The target was a DUF3168 domain-containing protein with this sequence: MKYPDQEIHDEIYKIVSQLGYRVFTFLPKEGTKYPFIVIGDTHLLPTATKSFLIGEVALNIHVWSDMTSRKKVSDIIHSLLHSFSKIRRIDERQWSMKLGSDSQIIKDNSTDEQLYHGIISVNFKFIG

The starting binder was an antibody Fv, made of a heavy and a light variable domain: VH: QITLKESGPTLVKPTQTLTLTCTFSGFSLTEEGTVVSWIRQPPGKALEWLASINWVDTEDYNPSLKSRLTVTKDTSKNQVVLTMTNMDPVDTATYYCARSEYRQLDYWGQGTLVTVSS VL: DIQMTQSPSSLSTSVGDRVTITCRASQDIMSTLAWYQQKPGKAPKLLIYDADKLESGVASRFSGSGSGTDFTFTISSLQPEDVATYFCQQLYGPDKTFGQGTKLEIK

A model of the two together, with the target as the first chain:
């Protein structure tokens, strides 16, 4: 059985890929076609109980796009959040996305071209 | 209930552009989580994924073929169109369209054989 | 590019036998792997998704296992209707490659 942080990371990767998006676990090389999605590092926040493992996993998901449509980035974020909100069980572990999840879209000027950078901050709780 | 059907030419000359249409029913490409993909299979050989388009118009292409491929959709007609430029005899294959909704490809068309020869 | 190496390329065995087919990915693909059955002249049929999950309506004699780079597809007791070619597909990388297939026949 995978550790909780690996388990949710892998499930999110699968969901993003199954939605037809280009997905990476690290920032891809320059020239990669927009839009693409990068899954950030996980942060496991355990909450000890006497009987079984309970806790949270936090991670960021990044949507990178050129400046052709801010609406497209917003639609991608909405579709991702909607899909993540449906996660209930992975193998023998129970999961749910917490209310503390949020998103934002910012303009990124760190390269020669301007980009939209969507940032989804998600927290998932688990039991098991 | 869910069906997909490929249509277009069955014979194409080298260097010509192939245009194939996938017409589907029982679902709409405006439904969240829906992806339509194109896959080909040369006679007696492995399947090769070509391209996909999803419900928010995000296109994706096999990197080895991306300069030759374009995929578009017409949601009012329940159609997805594949265009492949500069056809060559090695591109002779059965071409499939297929759907996924949150999963791998669960509904496939019957396929259409495209022969590329002079 | 992610290479999918499927083995064996062909297999001939008896009704009732256990059949094992493997796929090896050239890099870690997590569990983003599907197994398909294709009968002559027909489109592929999805059997297993996410490496080990049985698609609805698929017989329970079919199963999948593995993660990372090594994956196994099993038919617990071969039936006559299982004569087909079987393919794996990875959905991790941008090329979404298929294995070259395993042709399954009955002795």
């Amino acid at each position: 059985m995978k550790y909780p942080d690996q388990e949710i990371h892998d499930e999110i990767y699968k969901i993003v890929s199954q939605l037809g998006y280009r997905v990476f676990t690290f920032l891809p090389k320059e020239g990669t076609k927009y839009p693409f999605i990068v899954i950030g590092d996980t942060h496991l926040l355990p909450t000890a109980t006497k009987s079984f493992l309970i806790g949270e996993v936090a991670l960021n998901i990044h949507v990178w796009s050129d400046m052709t449509s801010r609406k497209k980035v917003s639609d991608i974020i909405h579709s991702l959040l909607h899909s993540f909100s449906k996660i209930r069980r992975i193998d023998e572990r129970q999961w749910s996305m917490k209310l503390g999840s949020d998103s934002q879209i910012i303009k990124d000027n760190s390269t020669d071209e301007q980009l939209y950078h969507g940032i989804i901050s998600v927290n998932f709780k688990f039991i098991g | 209930q869910i069906t997909l059907k490929e249509s277009g030419p069955t014979l194409v000359k080298p260097t010509q552009t192939l245009t194939l249409t996938c017409t589907f029913s029982g679902f709409s490409l405006t439904e969240e989580g829906t992806v339509v993909s194109w896959i080909r299979q040369p006679p007696g050989k492995a399947l090769e994924w070509l391209a996909s388009i999803n419900w928010v118009d995000t296109e994706d292409y096999n990197p080895s073929l991306k300069s030759r491929l374009t995929v578009t959709k017409d949601t009012s007609k329940n159609q997805v169109v594949l265009t492949m430029t500069n056809m060559d005899p090695v591109d002779t294959a059965t071409y499939y369209c297929a759907r996924s909704e949150y999963r791998q490809l669960d509904y496939w068309g019957q396929g259409t054989l495209v022969t590329v020869s002079s | 590019d992610i290479q999918m190496t499927q083995s064996p390329s062909s297999l001939s065995t008896s009704v009732g036998d256990r059949v094992t087919i493997t796929c090896r990915a050239s890099q870690d693909i997590m569990s983003t792997l599907a197994w398909y059955q294709q009968k002559p002249g027909k489109a592929p049929k999805l059997l297993i998704y996410d490496a080990d999950k049985l698609e609805s309506g698929v017989a329970s004699r079919f199963s999948g296992s593995g993660s990372g780079t090594d994956f196994t597809f099993t038919i617990s007791s071969l039936q006559p209707e299982d004569v087909a070619t079987y393919f794996c597909q990875q959905l991790y990388g941008p090329d979404k490659t298929f294995g070259q297939g395993t042709k399954l026949e009955i002795k």

The site combined helix and loop. One helical stretch of the target presented Y13, K14, S17, Q18 and L19, followed by loop residues including G20, Y21, R22, K33 and P35. Another helical stretch supplied I76, S79, H82 and K86. The binder's light chain sat around target Y13 and K14, while its heavy chain covered target L19, the loop residues and the second helical stretch.

Residues are numbered sequentially along each chain, not by an antibody numbering scheme. All the structures and binding effects here were computed, and none was measured.

## Step 1: light K53Q

Light K53Q replaced a lysine in CDR-L2 with a neutral glutamine. The lysine had no consistent contact with the target.

For this edit, predicted binding to the target was much lower. The variant could not be placed on the target with confidence, so the contacts offered no explanation. The lysine may have supported its own loop or the local balance of charge, but that is a guess. The starting design remained the running best.

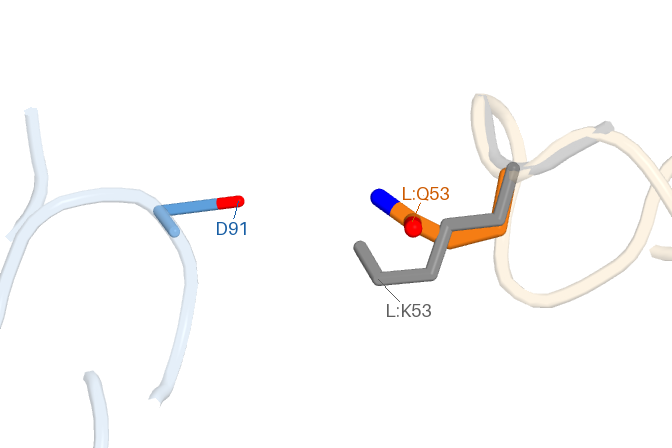
Light K53Q laid onto the starting design's pose, with the old side chain in gray, the new one in orange and target D91 in blue. Each close-up shows one of several predicted models, with close polar atoms joined by dashes; a bond that most other predictions lack is treated as absent in the text.

## Step 2: heavy Y61E

Heavy Y61E put a glutamate in CDR-H2, where a tyrosine had only grazed target K33.

The edit probably improved binding, according to the prediction. The glutamate formed a salt bridge with target K33, and turning a glancing contact into a charge pair was the likely benefit. Nearby, heavy D57 gained a backbone hydrogen bond to target K72, while heavy W55 lost its packing against target Y21. The edit was carried forward into the running best.

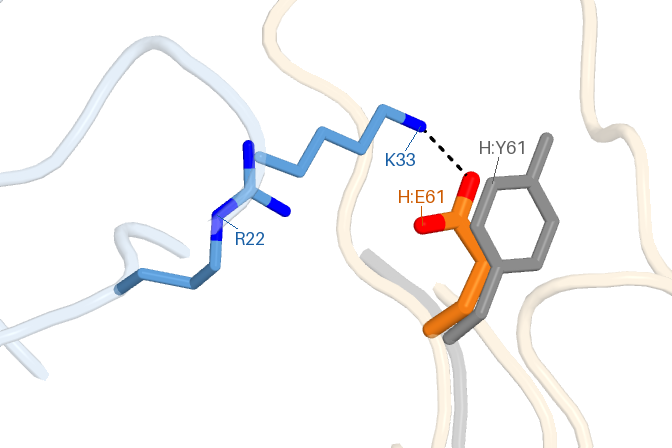
Heavy Y61E, shown with target R22 and K33.

## Step 3: light L91F

Light L91F exchanged a leucine in CDR-L3 for a larger, aromatic phenylalanine. The leucine's link to the target was a backbone hydrogen bond with S17.

Basically, light L91F pushed predicted binding sharply upward. The phenylalanine kept the same hydrogen bond and showed no new contact at this step, which left the size of the gain unexplained. The ring may have filled space at the interface better or steadied the loop. It joined heavy Y61E in the running best.

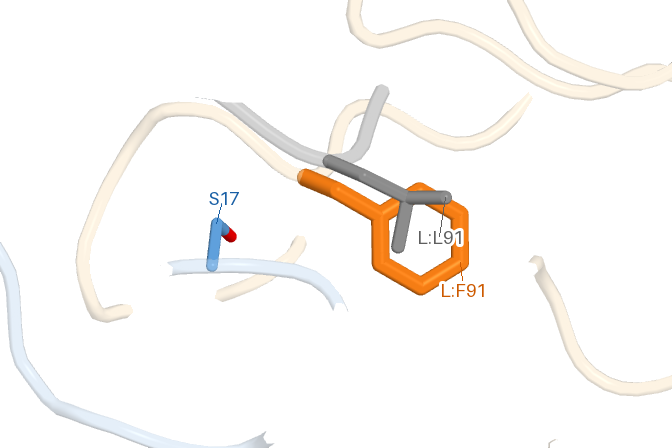
Light L91F, shown with target S17.

## Step 4: heavy V35I

Heavy V35I added one carbon to a CDR-H1 side chain that rested against target L19 and G20.

In the prediction, this rendered the binder less potent at binding the target. Isoleucine touched the same residues and reached nothing new. Valine probably fitted the available space already, leaving little room for extra bulk, and the running best kept it.

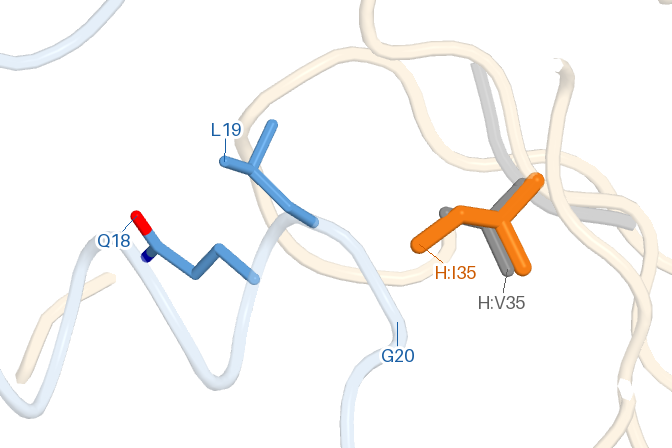
Heavy V35I, shown with target Q18, L19 and G20.

## Step 5: heavy R103L

Heavy R103L swapped a charged arginine in CDR-H3 for a hydrophobic leucine. The arginine had made only marginal contact with target Q18.

For heavy R103L, computed binding was far lower, and the edit was dropped. No reliable bound arrangement emerged for the variant. So faint a contact could hardly explain the loss, which suggested an indirect role for the arginine, perhaps in shaping CDR-H3.

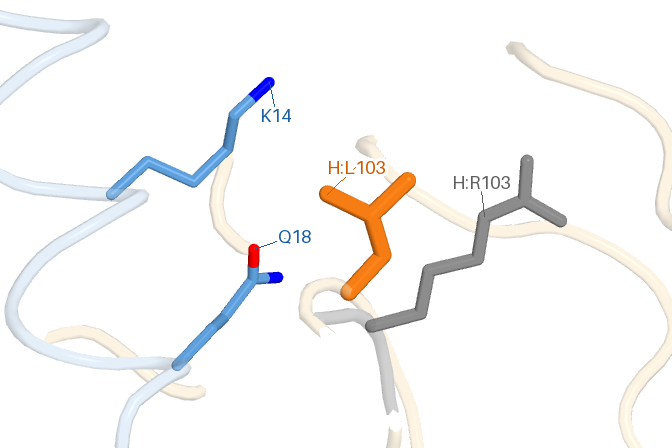
Heavy R103L, shown with target K14 and Q18.

## Step 6: heavy T58F

Heavy T58F placed a phenylalanine in CDR-H2, where a small threonine had leaned on target Y21.

Going by the model, the edit probably improved binding. The ring kept the contact with target Y21 and also reached G20, R22, P35 and I76, spanning loop and helix. Tyrosine, proline and isoleucine offer good nonpolar surfaces for an aromatic ring, so the gain likely came from covering a patch too broad for threonine. This variant became the running best.

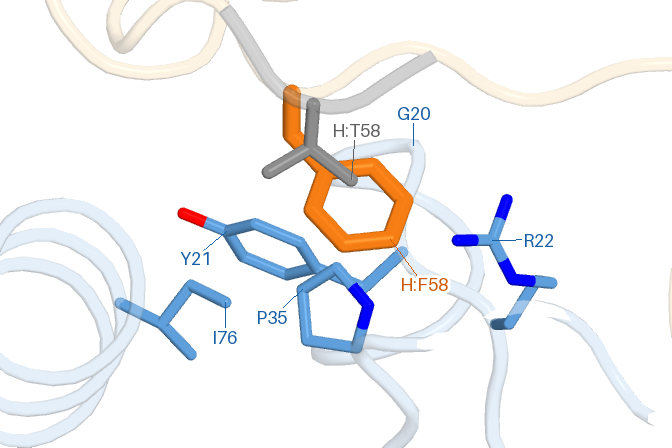
Heavy T58F, shown with target G20, Y21, R22, P35 and I76.

## Step 7: light K96L

Light K96L replaced a CDR-L3 lysine, which just brushed target S17, with leucine.

The edit pushed predicted binding steeply downward. The variant's position on the target was too uncertain to read contacts from, so the cause stayed unclear. One possibility was that the lysine helped organize the surrounding loops in a way leucine could not. The running best was unchanged.

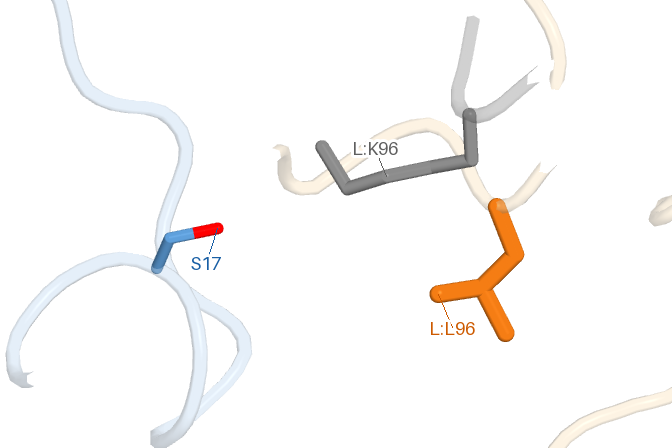
Light K96L, shown with target S17.

## Step 8: heavy Y102F

Heavy Y102F removed the hydroxyl from a CDR-H3 tyrosine that lay against target L19 and hydrogen-bonded to target K86.

This left the binder about as potent as before in predicted binding. The ring still met target L19, but the hydrogen bond was gone. That bond apparently added little, as often happens when water can satisfy both partners instead. The running best retained the tyrosine.

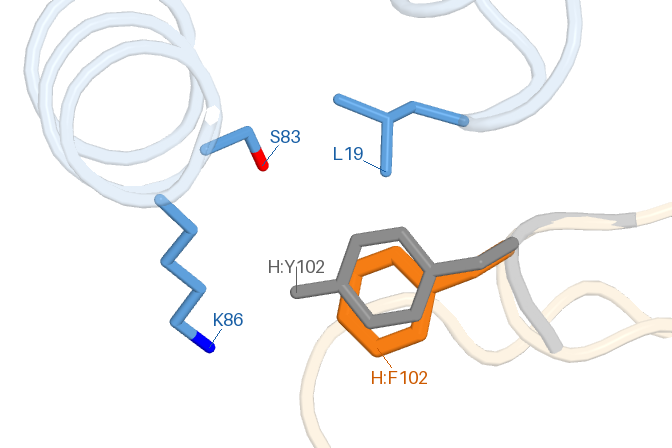
Heavy Y102F, shown with target L19, S83 and K86.

## Step 9: light D50W

Light D50W put a bulky tryptophan in place of an aspartate in CDR-L2. The aspartate had nestled against target K14, forming a salt bridge with it and a hydrogen bond with target Q18.

For light D50W, modelled binding was much lower. Tryptophan still touched target K14 but made neither polar interaction.

Other contacts shifted too. Light T32 moved from target K14 to Y13, and light Y92 gained a hydrogen bond to target T25. Heavy Y102 traded its hydrogen bond with target K86 for a backbone one with Q18, and heavy F58 lost touch with target G20. The new contacts probably could not make up for depriving target K14 of its charged partner. The edit was set aside.

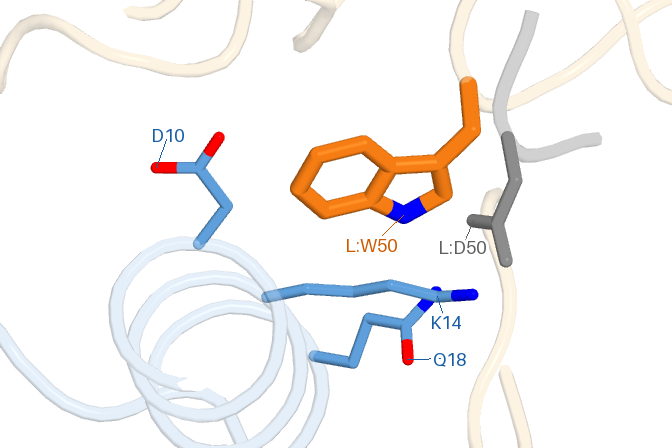
Light D50W, shown with target D10, K14 and Q18.

## Step 10: light Y92F

Light Y92F took the hydroxyl off a CDR-L3 tyrosine that packed against target Y13 and made a backbone hydrogen bond to it.

The edit probably made no real difference to binding, as computed. Phenylalanine preserved both interactions, suggesting that neither needed the hydroxyl. The running best stayed as it was.

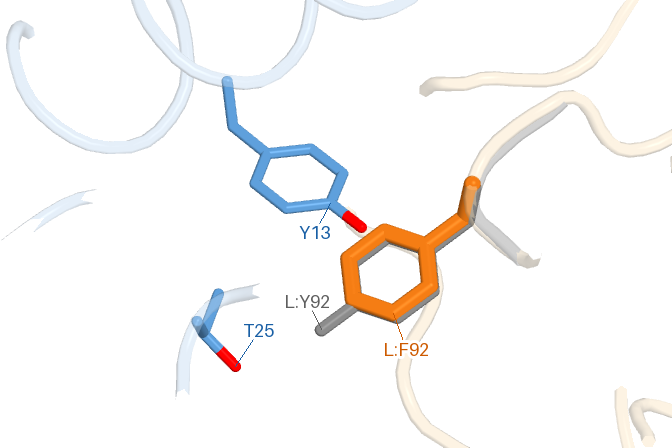
Light Y92F, shown with target Y13 and T25.

## Step 11: heavy D57E

Heavy D57E lengthened an acidic side chain in CDR-H2. In the running best at this point, the aspartate had no stable contact with the target.

Basically, the edit moved predicted binding almost nowhere. The glutamate skimmed target K72, and nearby heavy E59 gained a salt bridge to that lysine. A charge pair between flexible side chains can cost about as much in lost motion and hydration as it returns, which may have happened here. The edit was not kept.

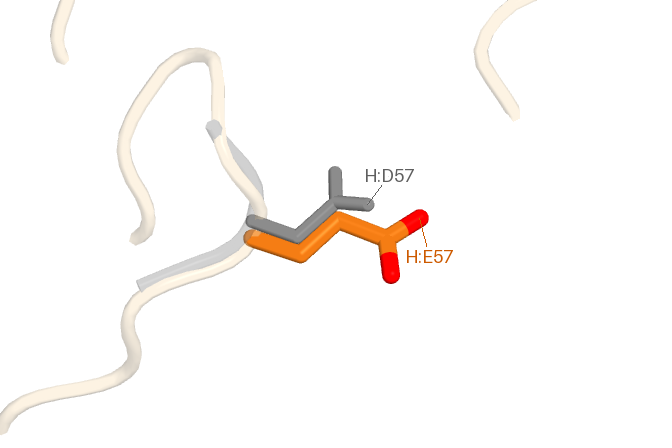
Heavy D57E, with no target residue close enough to be drawn.

## Step 12: heavy E61D

Heavy E61D shortened the glutamate introduced in step 2, which lay against target K33 and formed a salt bridge with it.

By the prediction, this rendered the binder neither clearly more nor less potent at binding. Aspartate gave up the packing but held the salt bridge. Together with step 2, this suggested that negative charge mattered more here than side-chain length. Glutamate stayed in the running best.

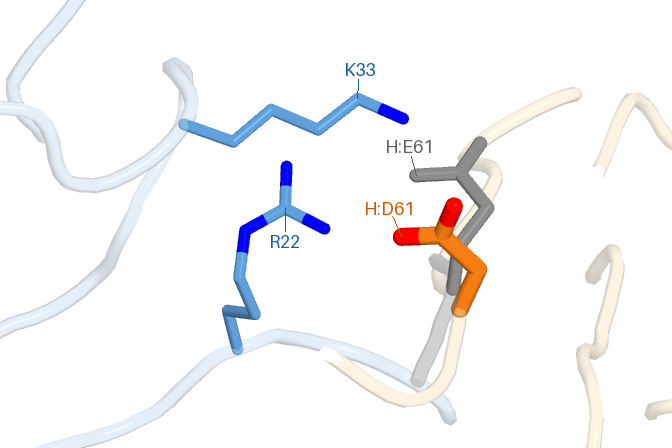
Heavy E61D, shown with target R22 and K33.

## Step 13: light Y92K

Light Y92K replaced the aromatic side chain next to target Y13 with a flexible, positively charged one. The tyrosine had engaged that residue through packing and a backbone hydrogen bond.

For light Y92K, expected binding was roughly steady. Lysine kept both interactions, although across the interface heavy E32 lost its salt bridge to target K86. Tyrosine, phenylalanine and lysine probably fared alike because all could make the backbone bond and offer some hydrocarbon surface to target Y13. The running best kept its tyrosine.

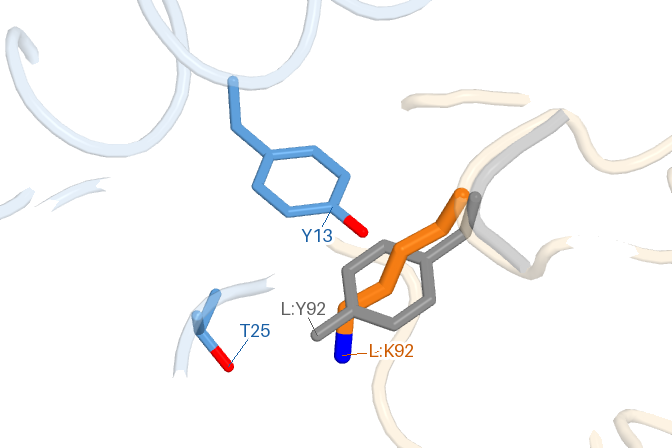
Light Y92K, shown with target Y13 and T25.

## Step 14: heavy E32H

Heavy E32H introduced a histidine in CDR-H1. The glutamate there had packed against target H82, hydrogen-bonded to it and formed a salt bridge with target K86.

The edit probably made little difference to binding in the model. Histidine kept only the packing against target H82, and heavy Y102 also lost its hydrogen bond to target K86. As in steps 8 and 13, polar contacts with that lysine appeared dispensable. The edit was not carried forward.

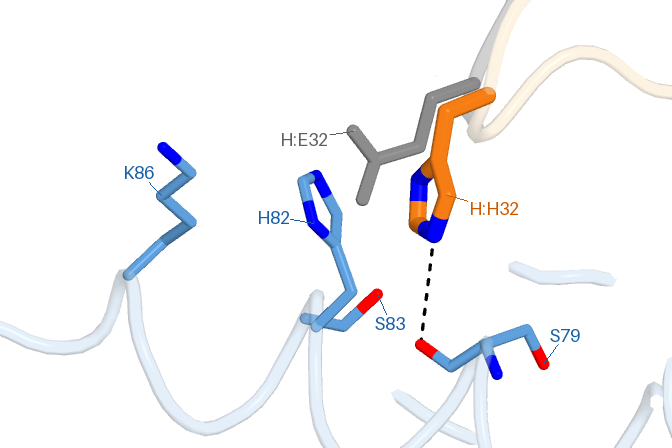
Heavy E32H, shown with target S79, H82, S83 and K86.

## The final design

The best design overall was the one from step 6, combining heavy Y61E, light L91F and heavy T58F. It was predicted to bind far better than the start, with a confidently modelled interface.

Its sequence was: VH: QITLKESGPTLVKPTQTLTLTCTFSGFSLTEEGTVVSWIRQPPGKALEWLASINWVDFEDENPSLKSRLTVTKDTSKNQVVLTMTNMDPVDTATYYCARSEYRQLDYWGQGTLVTVSS VL: DIQMTQSPSSLSTSVGDRVTITCRASQDIMSTLAWYQQKPGKAPKLLIYDADKLESGVASRFSGSGSGTDFTFTISSLQPEDVATYFCQQFYGPDKTFGQGTKLEIK

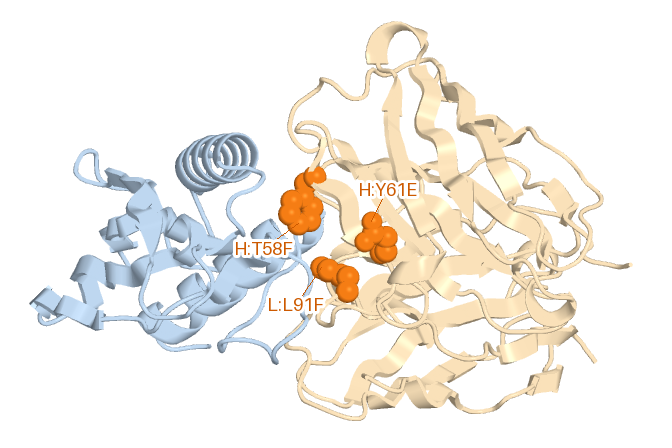
The whole final complex, with the target in pale blue, the binder in pale orange and the side chains that differ from the start as orange spheres.

## What this target wants from a binder

The predictions favored acidic partners for target K14 and K33. That meant aspartate at light 50, which also hydrogen-bonded to target Q18, and either glutamate or aspartate at heavy 61. Heavy D60 formed a similar pair with target R22, though no edit tested its value.

They also favored phenylalanine at heavy 58 and light 91. The first covered the patch around target Y21, P35 and I76. The second lay against target K14 and Q18 in the final model while keeping its backbone bond to S17. At heavy 35, facing target L19 and G20, the smaller valine was preferred to isoleucine.

Other positions allowed some choice: tyrosine or phenylalanine at heavy 102, either of those or lysine at light 92, glutamate or histidine at heavy 32, and either acid at heavy 57. Gaining a salt bridge to target K72 or losing one to K86 hardly changed predicted binding.

The changes to avoid were extra bulk at heavy 35, a large aromatic in place of light D50, and the neutral replacements tried at light K53, heavy R103 and light K96. Those basic residues made little or no contact with the target, yet the predictions strongly favored keeping each of them.